# Minibinder design against a Micromonospora phosphopantetheine-binding protein

The target was a phosphopantetheine-binding protein from Micromonospora, possibly a single domain of it.

Target sequence: MSQPATSSTPAASDPLLEVIGEAVHAVVPEVDPADVTADRTLAELGCNSVDRAEVMVAVMGDLGITVHPSEFSRDLSIRSLIALLRKYE

Starting binder: RSFFERVLSALEKLARLLEDRARRAPFSSSIAREFFVVFLEEELRELEEDDDDGDEDEKRRLFSEVSKEFVKALKSDRPAEALRAVVDELRRSY

All structures and binding outcomes here were predicted by computer, and none was measured.

## The middle of the binder's second helix

Round 1 made the swap F35Q in the starting binder, which had no reliable placement on the target and thus no assignable contacts for Phe35. The swap was predicted to impair binding. The variant could not be placed either, leaving the cause unclear.

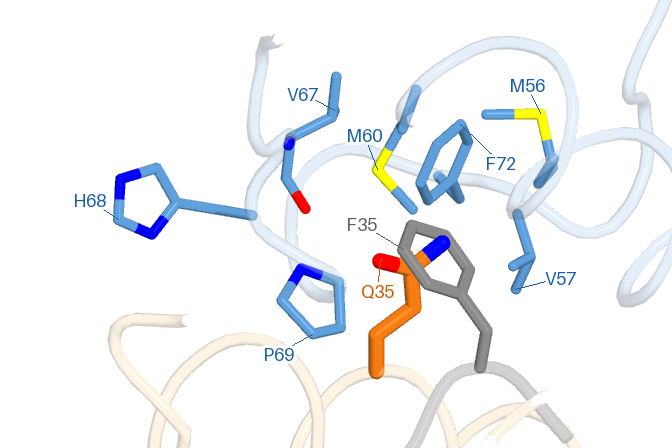
F35Q near target Met56, Met60 and Phe72, with the old side chain gray, the new one orange and target residues blue. Here and below, any dashes link polar atoms that lie close in one sampled model; the discussion ignores those that don't recur across predictions.

Round 2 tried F35Y, adding a hydroxyl to the same ring. This was computed to be unfavorable, again without a trustworthy pose to explain why.

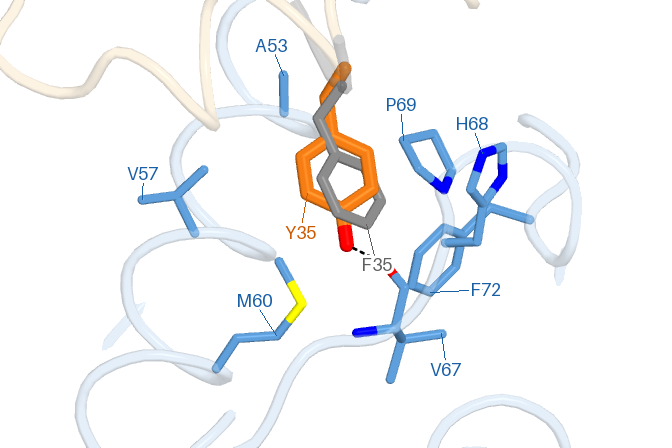
F35Y with target Val57, Met60 and Phe72.

Round 3 combined A32V, F39Y and E43H, all at positions with no established contacts. Together they were predicted to impair binding. The pose remained uncertain, and no single swap could be blamed.

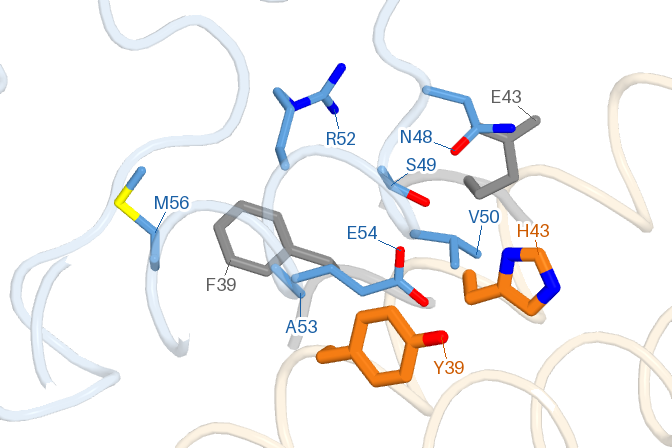
F39Y and E43H with target Asn48, Ser49, Val50 and Ala53.

Round 4 used E42A to remove a negative charge whose partners were likewise unknown. The change was computed to be unfavorable and gave no dependable contacts. The starting binder remained the best design so far.

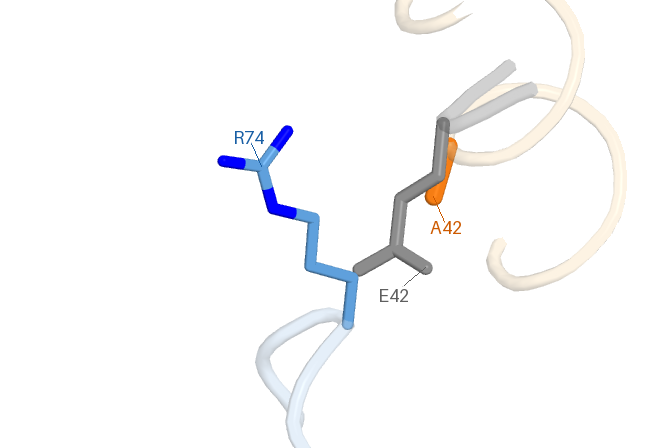
E42A near target Arg74, with the old binder laid onto the new pose.

Round 5 made F39G, deleting a bulky side chain that had no defined contacts. This was predicted to improve binding and was carried forward. The binder now took up a clear position, with its Gly39 just grazing target Ser49, Val50 and Ala53. The ring had probably kept the helix from settling against this surface, so the gain seemed to come from clearance.

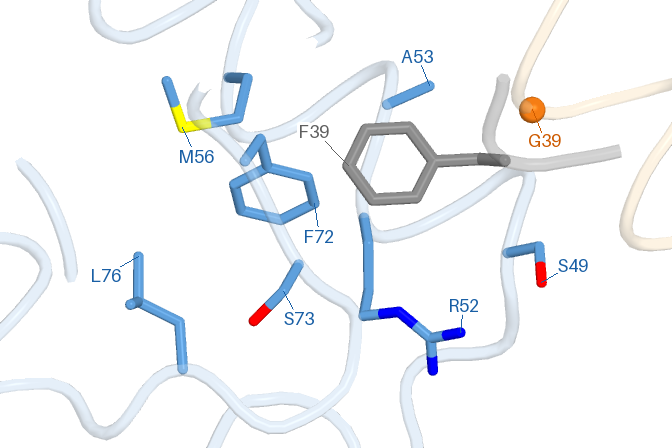
F39G with target Ser49, Arg52, Ala53 and Met56.

## The second helix and the surface around target Met60 and Pro69

Round 6 introduced E34Y, F35K and E43L. Binder Glu34 had rested on target Pro69, and binder Phe35 had sat among target Met56, Val57, Met60, Val67, His68, Pro69 and Phe72. Binder Glu43 had touched target Asn48 and Val50, hydrogen bonding to Asn48 and the Ser49 backbone. The trio was predicted to impair binding severely, and the pose became unreliable. A charged lysine in a largely nonpolar pocket was a plausible cause, though it was not tested alone.

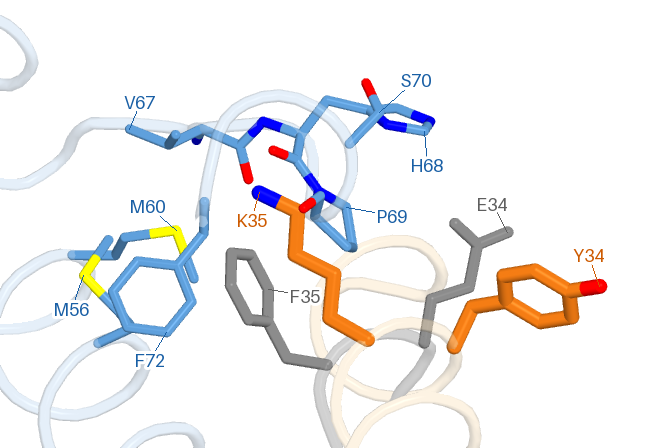
F35K and E34Y near target Met56, Pro69 and Phe72, with the variant laid onto the earlier pose.

Round 7 shortened binder Ile31, which lay against target Thr66 and His68, through I31A. Predicted binding was essentially unchanged, and isoleucine stayed. The alanine only brushed target residues Thr66 through Pro69, and binder Glu43 lost its hydrogen bond to target Asn48. Neither that bond nor the isoleucine's bulk appeared essential.

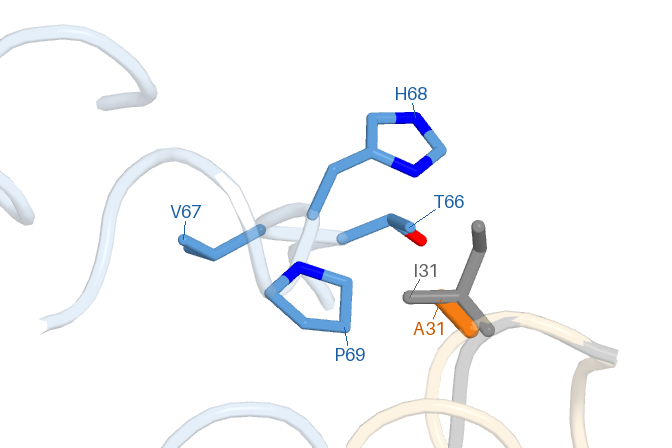
I31A with target Thr66, Val67, His68 and Pro69.

Round 8 applied S29P to a binder serine with no persistent target contact. The swap was computed to be unfavorable, and the binder could no longer be placed with confidence. Proline restricts the backbone and lacks an amide hydrogen, so it may have disturbed this part of the helix.

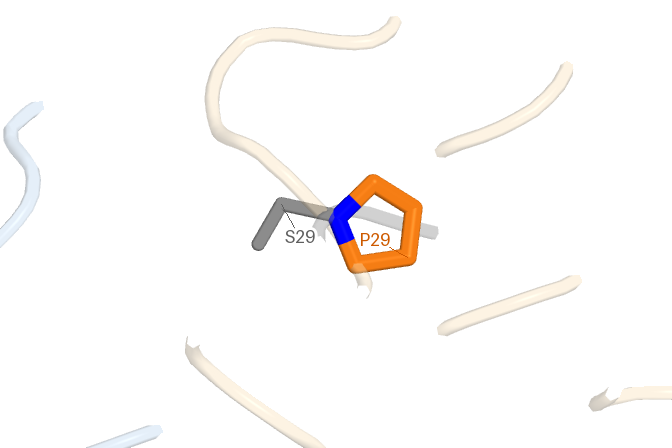
S29P, with no target residue close enough to be drawn.

Round 9 brought together F35W, E43R and E46D. Binder Phe35 had occupied the nonpolar pocket, and binder Glu43 had contacted target Asn48, Ser49 and Val50. Binder Glu46 had made a hydrogen bond to target Ser49 and a salt bridge with target Arg74. The set was predicted to improve binding, and all three swaps joined F39G in the best design so far.

Binder Trp35 kept the pocket contacts, reached target Ala53 and hydrogen bonded to the backbone of target Val67. Binder Arg43 lay against target Asn48 and Val50, while binder Asp46 retained only the salt bridge. The backbones of binder Gly39 and Arg43 both bonded to target Ser49, and binder Ile31 and Val38 gained packing against target Met60 and Pro69, respectively. Tryptophan's larger ring and NH donor offered an attractive explanation, but its share could not be separated from the others.

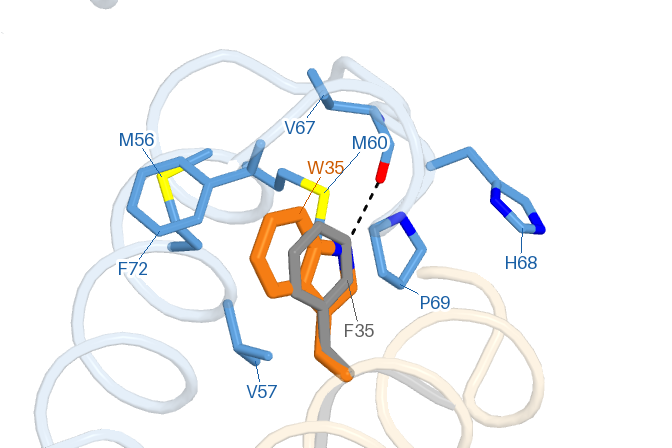
F35W with target Met56, Met60, Val67 and Phe72.

Round 10 enlarged binder Ala32, which touched target Val57, with A32L. The result was computed to be unfavorable. Leucine still met Val57, and binder Lys13 gained contact with target Val50 and a salt bridge with target Glu54. However, binder Ile31 and Phe36 came away from target Met60 and Glu54, respectively, suggesting that the extra bulk shifted the helix.

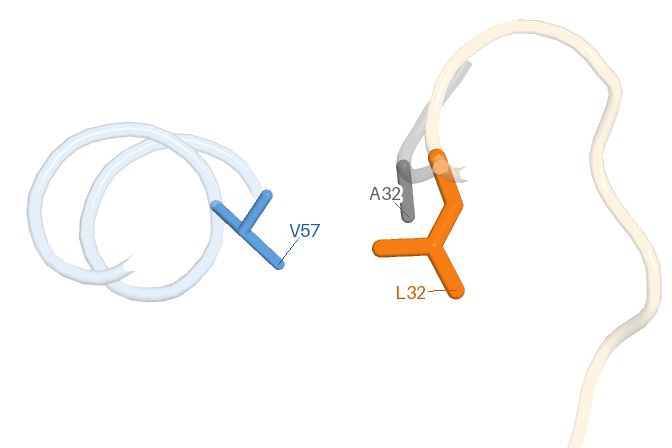
A32L beside target Val57.

Round 11 tested E34L on the binder glutamate resting against target Pro69. It was predicted to impair binding greatly, and no credible pose remained. A polar side chain may suit this pocket edge, although the lost Pro69 contact hardly explained so large an effect.

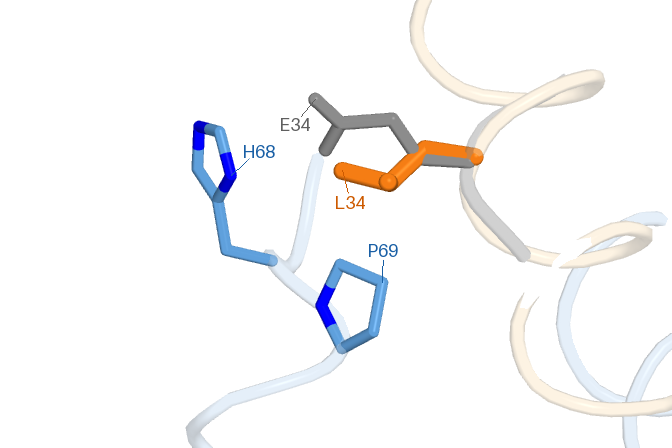
E34L with target His68 and Pro69.

## The binder's first helix and target Glu54

Round 12 combined L17N, I31G and W35F. Binder Leu17 had touched target Glu54, binder Ile31 had met target Met60, Thr66 and His68, and binder Trp35 had filled the pocket. The combination was computed to be strongly unfavorable.

Binder Asn17 added a hydrogen bond to target Glu54, but binder Gly31 made only glancing contacts. Binder Phe35 lacked the packing on target Val57 and the bond to target Val67, and binder Val38 left target Pro69. Thinner packing and a helix loosened by glycine may both have contributed.

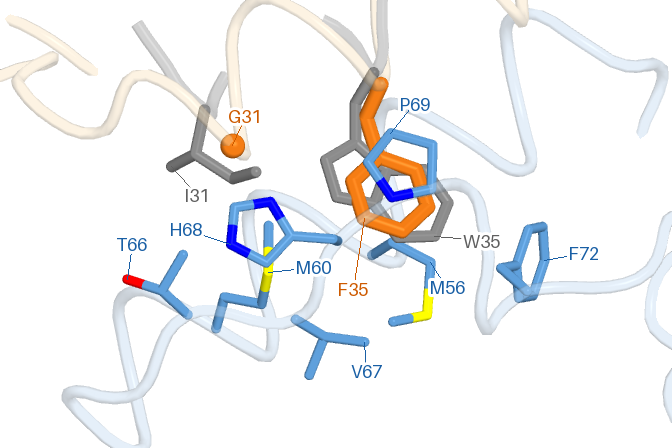
W35F and I31G with target Met60, Thr66, Val67 and His68.

Round 13 made L17I alone, changing the branching of the side chain that lay on target Glu54. This was predicted to improve binding substantially and was kept. Binder Ile17 still touched Glu54, while binder Lys13 gained packing against target Val50. The new shape may have seated the first helix better, though such a small change in contacts did not fully account for the gain.

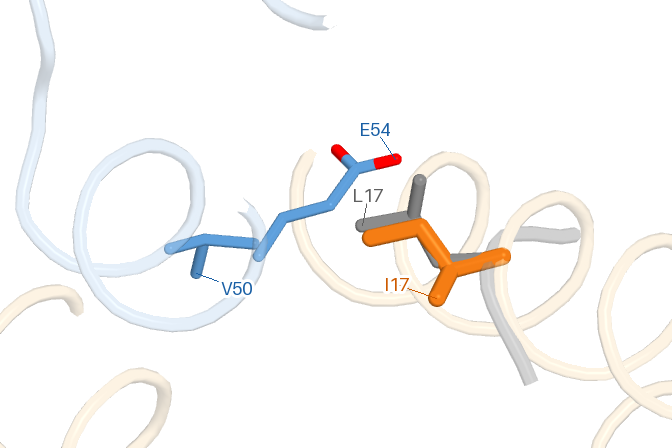
L17I with target Val50 and Glu54.

Round 14 introduced K13R, A22R and L44A. Binder Lys13 had lain on target Val50 and formed a salt bridge with target Asp51, whereas binder Ala22 and Leu44 had no lasting target contacts. The swaps were computed to be highly unfavorable.

Binder Arg13 paired with target Glu54 instead, and the other two new residues stayed off the interface. Binder Arg6 engaged target Asp51 and the backbone of target Gly46. Target Val50 gained binder Phe36 but lost binder Leu14 and Arg43, and binder Ile31 left target Met60. Rearranged charge pairs or weaker packing within the binder could have been responsible.

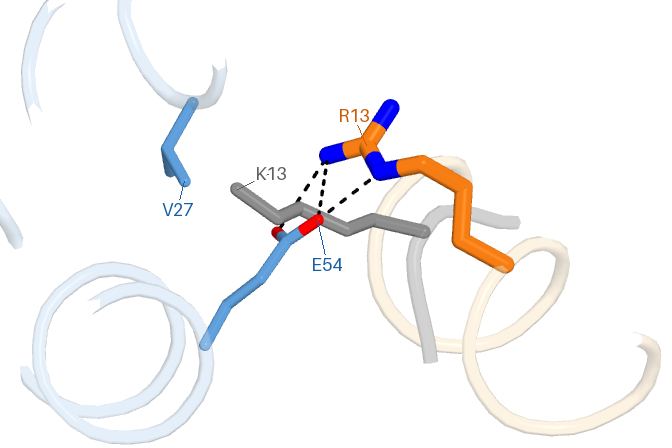
K13R near target Val27 and Glu54, with the old binder laid onto the new pose.

## The second helix and target Arg52 and Arg74

Round 15 made V38L, G39L and E42R. Binder Val38 had touched target Pro69, and the backbone of binder Gly39 had bonded to target Ser49. Binder Glu42 had rested on Ser49 and formed salt bridges with target Arg52 and Arg74. These swaps were predicted to impair binding sharply, leaving no reliable placement. Leucine probably crowded position 39 again, and the new arginine would have faced like charges, but the effects were not separated.

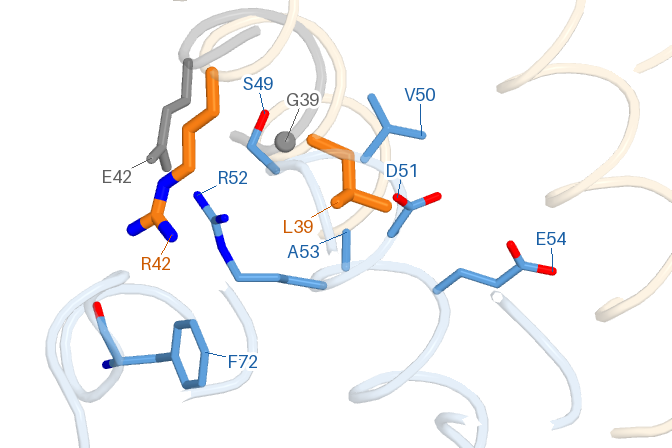
E42R and G39L near target Ser49, Arg52 and Ala53, with the variant laid onto the earlier pose.

Round 16 combined I31R, E34R and E42S. Binder Ile31 had contacted target Met60, Thr66 and His68, while binder Glu34 had touched target Pro69 and hydrogen bonded to His68. Binder Glu42 had bridged the two target arginines. The set was computed to be very unfavorable, and the pose was again uncertain. Loss of the acidic contacts was a likely contributor, though no swap was isolated.

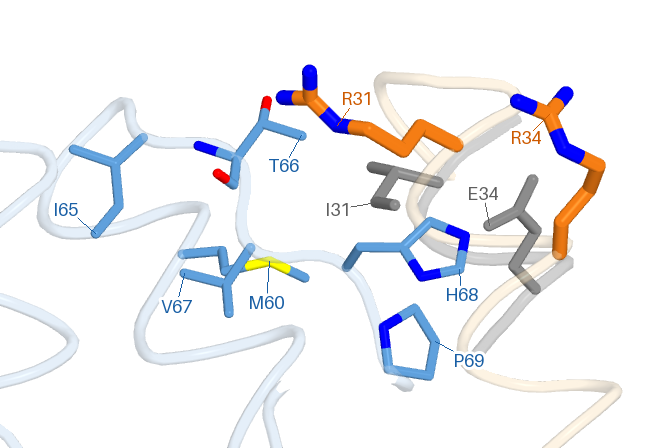
I31R and E34R near target Met60, Thr66, His68 and Pro69, with the variant laid onto the earlier pose.

## The interface as a whole

The best design overall came from round 13 and carried L17I, F35W, F39G, E43R and E46D. It had a confidently modelled interface and was predicted to bind far better than the starting binder.

Final binder: RSFFERVLSALEKLARILEDRARRAPFSSSIAREWFVVGLEERLRDLEEDDDDGDEDEKRRLFSEVSKEFVKALKSDRPAEALRAVVDELRRSY

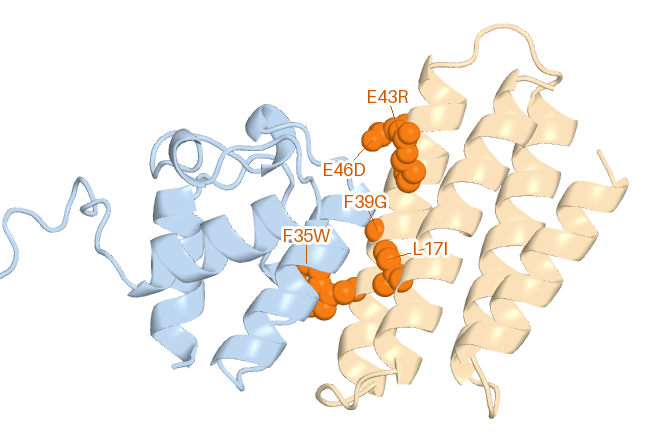
The final complex, with the target pale blue, the binder pale orange and side chains that differ from the start as orange spheres.

The predictions favored a helix anchored by a large aromatic residue at binder position 35, in the pocket around target Met56, Met60 and Phe72. The best design had tryptophan there, gained together with Arg43 and Asp46, while glutamine and tyrosine each fared worse than phenylalanine. Nearby, the models preferred small binder residues: glycine at 39 and alanine at 32.

The favored design also placed binder Glu34 beside target His68 and Pro69, and binder Glu42 and Asp46 at the basic patch of target Arg52 and Arg74. On the binder's first helix, Ile17 lay against target Glu54, Lys13 and Leu14 covered target Val50, and Lys13 paired with target Asp51. Binder position 31 tolerated alanine.

Single swaps argued against bulk at binder positions 32 and 39, proline at 29, leucine at 34 and alanine at 42. Positive charge at 34, 35 or 42 also looked best avoided, although those predictions came only from combined swaps.